User: The target is a bacterial HTH hxlR-type domain-containing protein.

Target sequence: MEKKSLPKCPIEATLRMTGCKWKILIIRDLLTGTKRFGELKKSVSGITQKVLTSKLRELEEDGLIERKVYPQIPPKVEYTLTDVGYSLRPVIDCLKEWGRDYKKYTKLLERMKG

Starting binder: SEDERDRPVKQLAYEVLLALLDLAKSEKARERVSRGVDLVRSGKATPEEAVEILKEALRIVKEDQAQ

A model of the two together, with the target as the first chain:
């Protein structure tokens, strides 16, 4: 007889938050303004180009960021939080205060399943 | 609609609460954080309530880790 599985997240957006460590860090950095891919790659320590590409796509699909392509040569691509993305600021601020006081900010984020 | 804005906030708060539950070491801290998880999981908390639940859980685990 199998044990009962752990409770699932009741919020239907669970799949949207898969890999939420990286998504949180990207959102944190976009709270300060519009960024290009390279800027995010540099500021989100340890993220690979492949993962960053995947998470930005997911964030756009989730409605949390906008991707803007400027018609110039070569094309300029920028990422900006949507209004919904900015609504996450209170949660991000809590995590920043935790990290400032505890120095284990990334440990908390790494334990977030996703 | 406002429901669409509310869901991401509550989802993120819930995920952080689950991570905090995993970090809590004492049984007392785990019990208190688990109650916060249940409240947000119920779906009845407003986004503001979910953030307040999260703030309390962070305080609880911070104190637990300092002990």
């Amino acid at each position: 007889m199998e044990k009962k599985s752990l409770p699932k997240c009741p919020i239907e957006a669970t799949l949207r938050m898969t890999g939420c460590k990286w998504k949180i860090l990207i959102i944190r950095d976009l709270l300060t303004g519009t960024k290009r891919f390279g800027e995010l790659k540099k500021s989100v320590s340890g993220i690979t180009q492949k993962v960053l590409t995947s998470k930005l796509r997911e964030l756009e699909e989730d409605g949390l960021i906008e991707r803007k392509v400027y018609p110039q040569i070569p094309p300029k691509v920028e990422y900006t939080l949507t209004d919904v993305g900015y609504s996450l600021r209170p949660v991000i601020d809590c995590l920043k205060e935790w990290g400032r006081d505890y120095k284990k900010y990334t440990k908390l984020l790494e334990r977030m399943k996703g | 609609s406002e429901d669409e804005r509310d869901r991401p906030v509550k989802q993120l708060a819930y995920e952080v609460l689950l991570a905090l539950l995993d970090l809590a070491k004492s049984e007392k801290a785990r019990e208190r954080v688990s109650r916060g998880v249940d409240l947000v999981r119920s779906g009845k908390a407003t986004p503001e309530e979910a953030v307040e639940i999260l703030k309390e859980a962070l305080r609880i685990v911070k104190e637990d880790q300092a002990q």

All structures and binding outcomes here come from computation rather than measurement. What happens in the first trial, with threonine in place of the binder's Val9 and alanine in place of its Lys62?

Expert: The pair is predicted to impair binding greatly. Val9, in helix 1, rests against the target's Ser87, while Lys62, in helix 3, lies on the target's Trp98 and forms a salt bridge with Asp101. Alanine cannot make that bridge, and threonine is more polar than valine, but the variant has no reliable pose to show which matters.

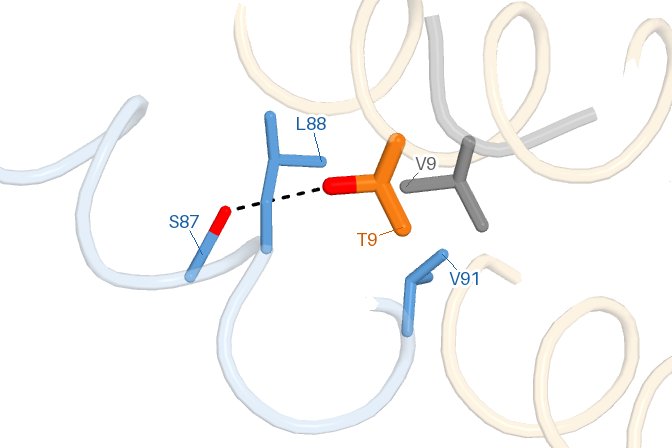
Threonine in place of Val9 near the target's Ser87, Leu88 and Val91, with the old side chain gray, the new one orange and target residues blue. Dashes in these pictures mark polar contacts in a single prediction; the description keeps to bonds found in a majority of the models.

User: What about tyrosine in place of Arg41 and tryptophan in place of Gln65?

Expert: These are predicted to impair binding. Neither Arg41 in helix 2 nor Gln65 in helix 3 has a steady partner on the target, and the variant cannot be placed with confidence, so the contacts offer no explanation.

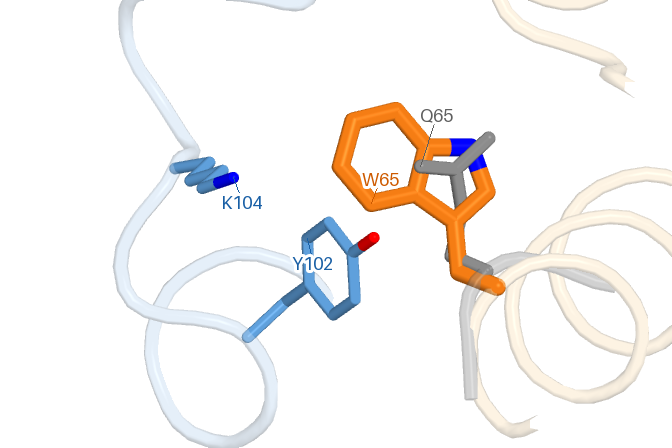
Tryptophan in place of Gln65, overlaid on the earlier pose near the target's Tyr102 and Lys104.

User: And glutamine in place of Val9, with arginine in place of Gln11?

Expert: Binding is predicted to be impaired, so the starting binder remains the working design. In helix 1, Val9 meets the target's Ser87 and Gln11 the target's Ala13. Longer, more polar side chains may fit poorly here, though the new pose is uncertain.

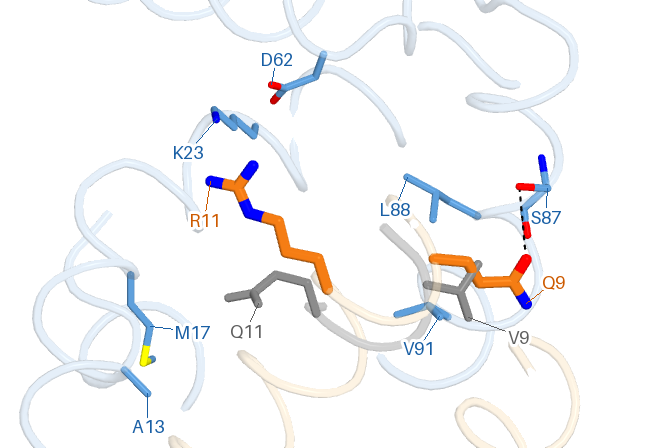
Glutamine in place of Val9 and arginine in place of Gln11, with target residues including Ala13, Ser87 and Val91.

User: What comes of tyrosine in place of Leu12 and methionine in place of Leu23?

Expert: Together they are predicted to improve binding, and both enter the working design. In helix 1, Leu12 touches the target's Ile24, Leu88 and Val91. Tyrosine gives up Val91 but adds Cys20, Lys23, Ile27 and Leu64, suggesting that its ring fills this largely hydrophobic pocket more fully. Methionine keeps leucine's contacts with the target's Leu108 and Arg111 and adds Lys107. As the pose shifts, the binder's Glu15 also reaches the target's Cys20. Neither mutation can take sole credit.

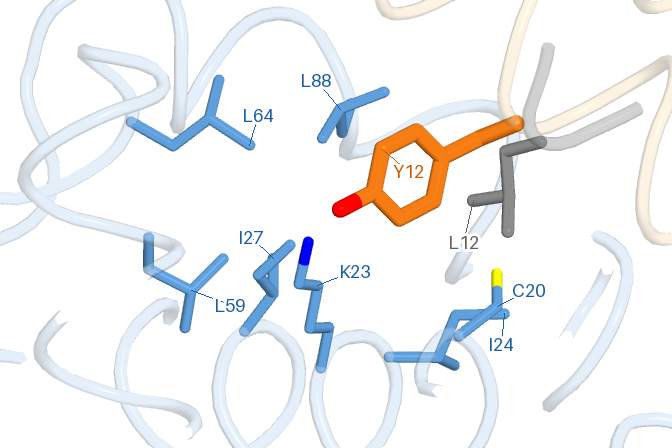
Tyrosine in place of Leu12 among target residues including Ile24, Ile27, Leu64 and Leu88.

User: How does methionine in place of Leu58 fare?

Expert: It is predicted to leave binding about the same and is not kept. Leu58, in helix 3, sits against the target's Cys94 and Trp98. Methionine, also hydrophobic and similar in size, holds both and adds Leu95, but a backbone hydrogen bond to Trp98 goes. The pose moves, with gains and losses elsewhere that may cancel.

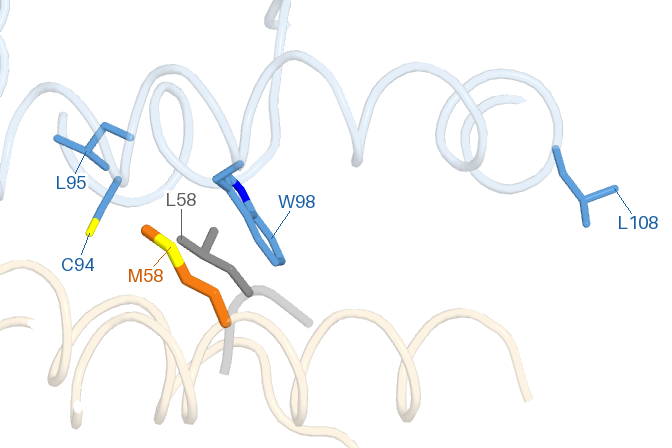
Methionine in place of Leu58 beside the target's Cys94, Leu95 and Trp98.

User: What about glutamine in place of Met23?

Expert: This is predicted to impair binding severely. The binder's Met23 lies along the target's Lys107, Leu108 and Arg111, whereas glutamine meets only Trp98. In the altered pose, the binder's Val16 also loses the target's Leu108 and Met112. Glutamine is about as long as methionine, so its polar amide is the likely problem.

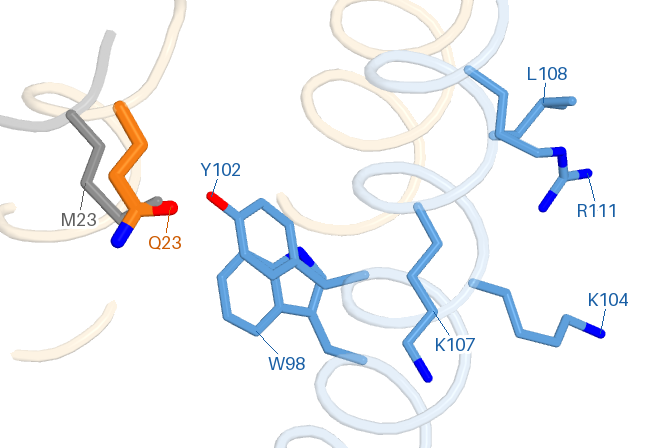
Glutamine in place of Met23, with target residues including Trp98, Lys107, Leu108 and Arg111.

User: Suppose leucine goes in place of Tyr12 and phenylalanine in place of Leu58?

Expert: That is predicted to impair binding sharply. Leucine at 12 regains the target's Val91 but loses Cys20, Lys23, Ile27 and Leu64. Phenylalanine at 58 adds the target's Leu95 and Leu108 but lacks the backbone hydrogen bond to Trp98. The pose shifts, and either an emptier pocket at 12 or extra bulk at 58 could be responsible.

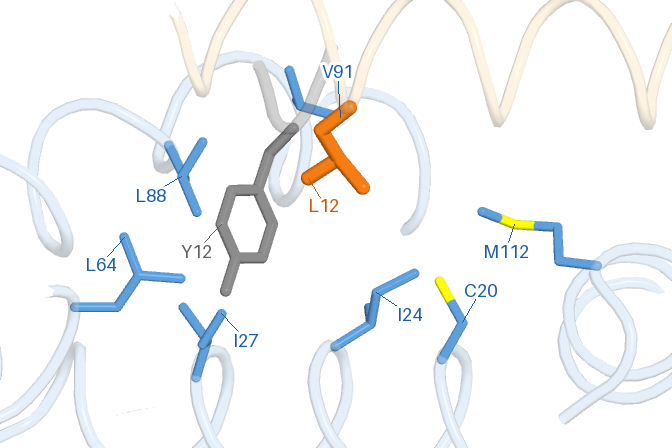
Leucine in place of Tyr12, with target residues including Ile24, Leu88 and Val91.

User: And alanine in place of Val51, with lysine in place of Arg59?

Expert: The pair is predicted to impair binding greatly. In helix 3, Val51 covers the target's Pro90, while Arg59 only grazes Trp98. Shrinking the valine may remove useful hydrophobic surface, but no dependable pose emerges to confirm it.

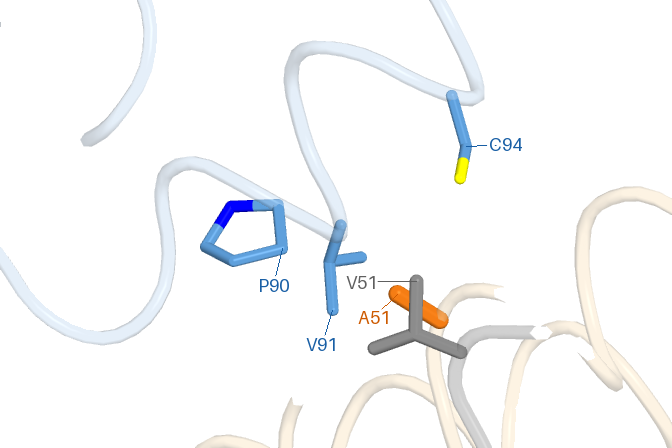
Alanine in place of Val51 near the target's Pro90, Val91 and Cys94.

User: What of lysine in place of Leu54 and asparagine in place of Arg59?

Expert: Binding is predicted to be heavily impaired, and the variant's placement is unclear. Leu54, in helix 3, nestles against the target's Val91 and Cys94, a nonpolar patch where burying a charge would probably be costly. Arg59 has little contact, though its replacement may contribute.

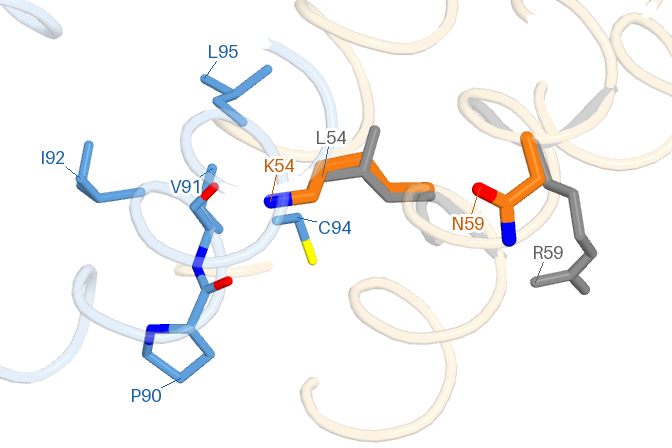
Lysine in place of Leu54 and asparagine in place of Arg59, overlaid on the earlier pose near target residues including Val91 and Cys94.

User: How about tryptophan in place of Pro8 and tyrosine in place of Val9?

Expert: These are predicted to impair binding by a wide margin. Early in helix 1, Pro8 meets the target's Leu64 and Val84, and Val9 its Ser87 and Leu88. Large rings may not fit where the chains lie so close, although no trustworthy pose is available.

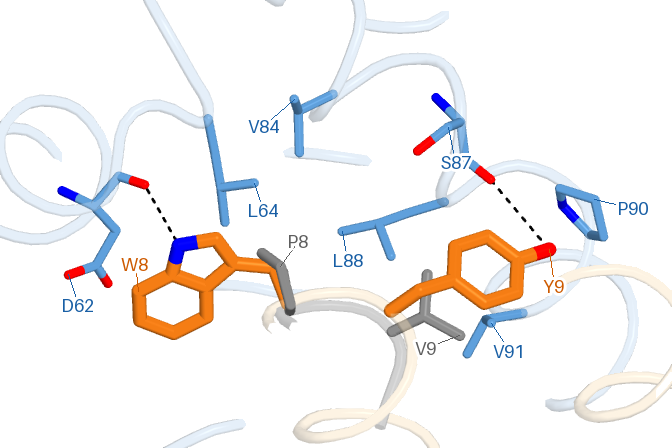
Tryptophan in place of Pro8 and tyrosine in place of Val9, with target residues including Leu64, Val84, Ser87 and Leu88.

User: What follows from lysine in place of Arg5 and valine in place of Ala13?

Expert: They are predicted to improve binding, and the working design takes both. In helix 1, Arg5 makes a backbone hydrogen bond to the target's Ser87; lysine instead lies against Val84 and Ser87. The binder's residue 13 just brushes the target's Val91 either way. Lysine's flexible chain may settle better on this surface, but its effect is not isolated.

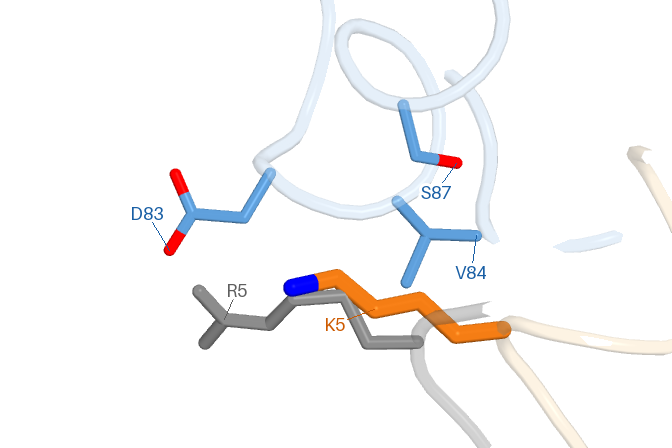
Lysine in place of Arg5 beside the target's Asp83, Val84 and Ser87.

User: And alanine in place of Pro8?

Expert: This is predicted to improve binding and is carried forward. Proline presses on the target's Leu64 and Val84, while alanine only skims those and Leu88. The pose adjusts, bringing the binder's Lys5 against the target's Asp83. Alanine is small and favors helices, so the benefit may come from how helix 1 sits.

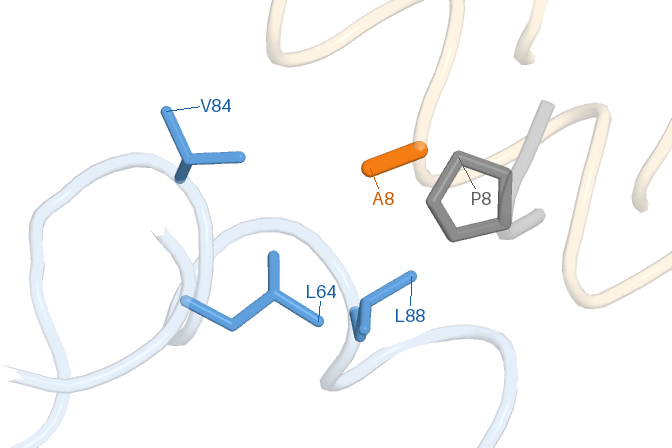
Alanine in place of Pro8 near the target's Leu64, Val84 and Leu88.

User: What does tryptophan in place of Leu58 do?

Expert: It is predicted to impair binding. Tryptophan still touches the target's Trp98 but loses the backbone hydrogen bond to it and the contact with Cys94. The binder shifts, and its Val51 leaves the target's Pro90. The ring seems too bulky for a site that accepts leucine or methionine.

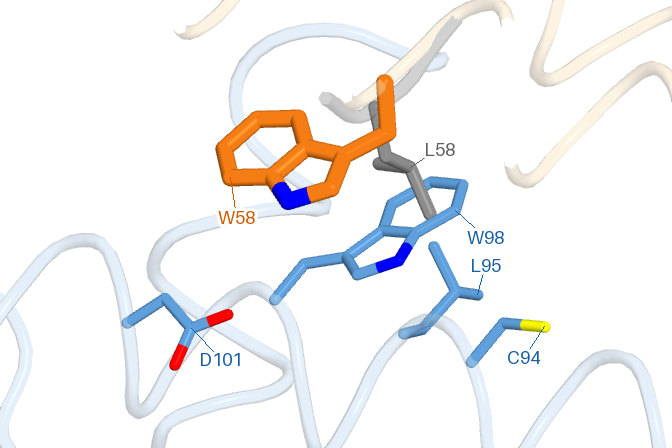
Tryptophan in place of Leu58, with the target's Cys94, Leu95, Trp98 and Asp101.

User: What about leucine in place of Glu4?

Expert: Predicted binding is essentially unchanged, so Glu4 stays. Near the start of helix 1, glutamate grazes the target's Val84. Leucine makes fuller contact, apparently too peripheral to matter.

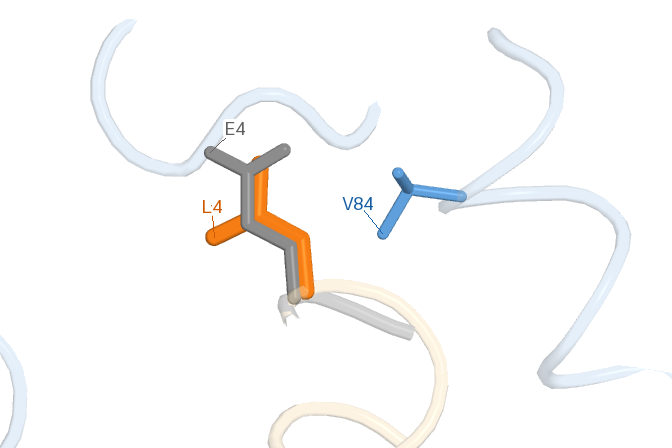
Leucine in place of Glu4 near the target's Val84, with the old binder overlaid on the new pose.

User: And methionine in place of Leu20?

Expert: The prediction hardly moves, and the mutation is not kept. In helix 1, Leu20 brushes the target's Trp98, and methionine touches Thr14 just as lightly. Neither seems to contribute much directly.

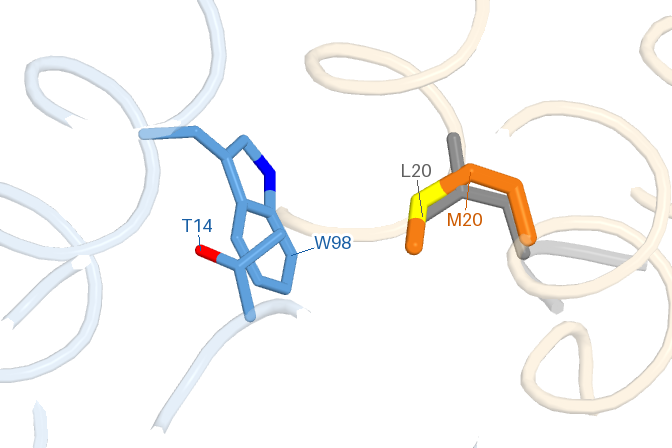
Methionine in place of Leu20, with the target's Thr14 and Trp98.

User: What if leucine goes in place of both Glu4 and Ala66?

Expert: Binding is predicted to stay about level, and neither is adopted. The pose shifts, and Leu4 only skims the target's Val84, as glutamate does. At the end of helix 3, Ala66 touches the target's Tyr105 and makes a backbone hydrogen bond to it. Leucine holds no steady contact, suggesting that this attachment is dispensable.

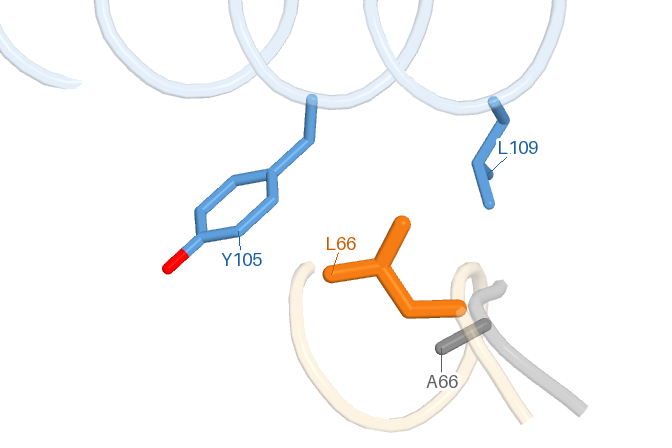
Leucine in place of Ala66, with the target's Tyr105 and Leu109.

User: How do phenylalanine in place of Tyr12 and valine in place of Leu54 fare?

Expert: They are predicted to impair binding severely. Phenylalanine keeps the target's Ile24, Ile27 and Leu88 but loses Leu64, while valine keeps Val91 and loses Cys94. The binder repositions, and its Lys5 leaves the target's Asp83 and Ser87. Both replacements have less reach, and either could loosen the fit.

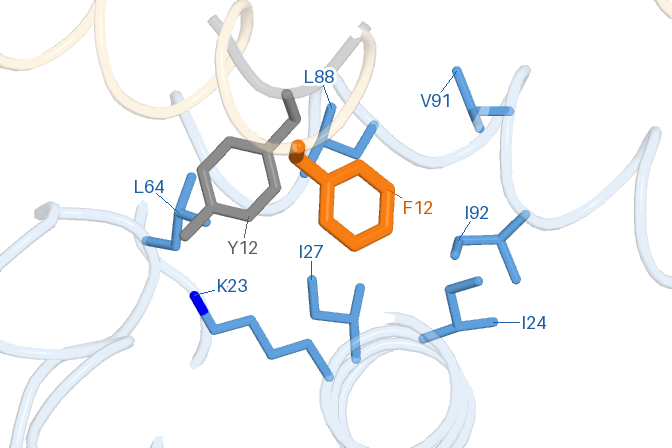
Phenylalanine in place of Tyr12 among target residues including Ile24, Ile27, Leu64 and Leu88.

User: And serine in place of Leu20, with lysine in place of Leu54?

Expert: The pair is predicted to impair binding greatly, and yields no convincing pose. Leu20 is only in light contact with the target's Trp98, whereas Leu54 covers Val91 and Cys94. Both trials with lysine at 54 fare badly, pointing to the charge, though neither tests it alone.

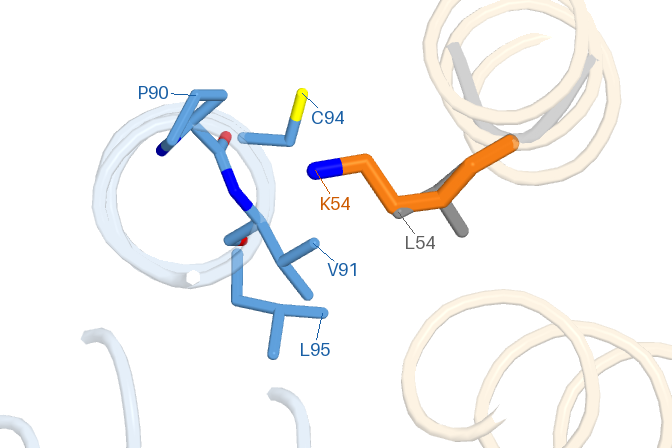
Lysine in place of Leu54, overlaid on the earlier pose near the target's Pro90, Val91, Cys94 and Leu95.

User: What about asparagine in place of Leu58?

Expert: It is predicted to impair binding sharply. Asparagine still meets the target's Cys94 and hydrogen bonds to Trp98, but no longer packs against that tryptophan. The pose shifts, and the binder's Lys55 loses Cys94. A polar bond appears to be a poor substitute for hydrophobic contact here.

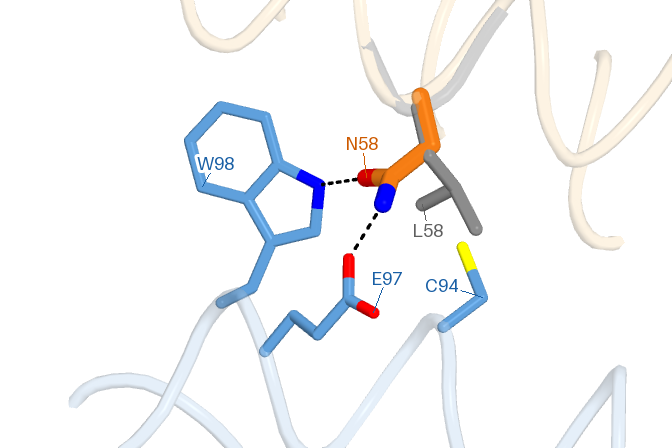
Asparagine in place of Leu58 near the target's Cys94, Glu97 and Trp98, with the old binder overlaid on the new pose.

User: Which design is best overall?

Expert: The one carrying Lys5, Ala8, Tyr12, Val13 and Met23. It is predicted to bind far better than the start, with a confidently modelled interface.

Final binder: SEDEKDRAVKQYVYEVLLALLDMAKSEKARERVSRGVDLVRSGKATPEEAVEILKEALRIVKEDQAQ

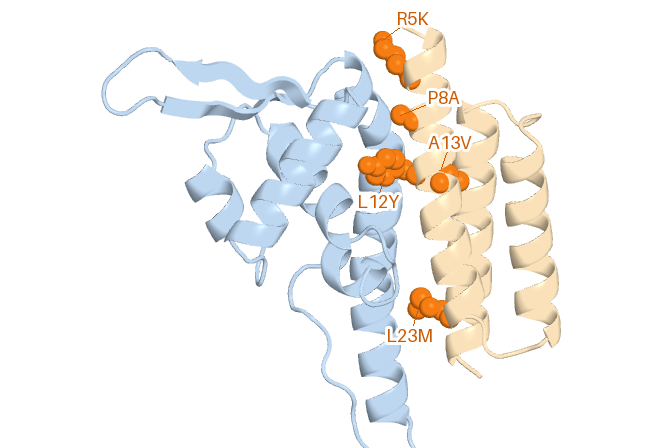
The whole final complex, with the target pale blue, the binder pale orange and side chains that differ from the start as orange spheres.

User: What does this target want from a binder?

Expert: The predictions favor hydrophobic contact from helices 1 and 3. In helix 1, they favor tyrosine at 12, filling the pocket of the target's Ile24, Ile27, Leu64 and Leu88, although it is never changed alone. Position 23, which ends up against the target's Trp98, suits a nonpolar chain such as methionine. Near the target's Val84 and Ser87, the favored combination is lysine at 5, alanine at 8 and valine at 9.

In helix 3, they favor valine at 51 against the target's Pro90, leucine at 54 against Val91 and Cys94, and leucine or methionine at 58 against Cys94 and Trp98. The binder's Lys62 adds a salt bridge to the target's Asp101.

The clearest things to avoid are glutamine at 23 and asparagine or tryptophan at 58. On evidence from paired mutations, the predictions also disfavor large rings at 8 and 9, smaller side chains at 12, 51 and 54, and lysine at 54. Extra hydrophobic bulk at 4 or 66 brings no predicted gain.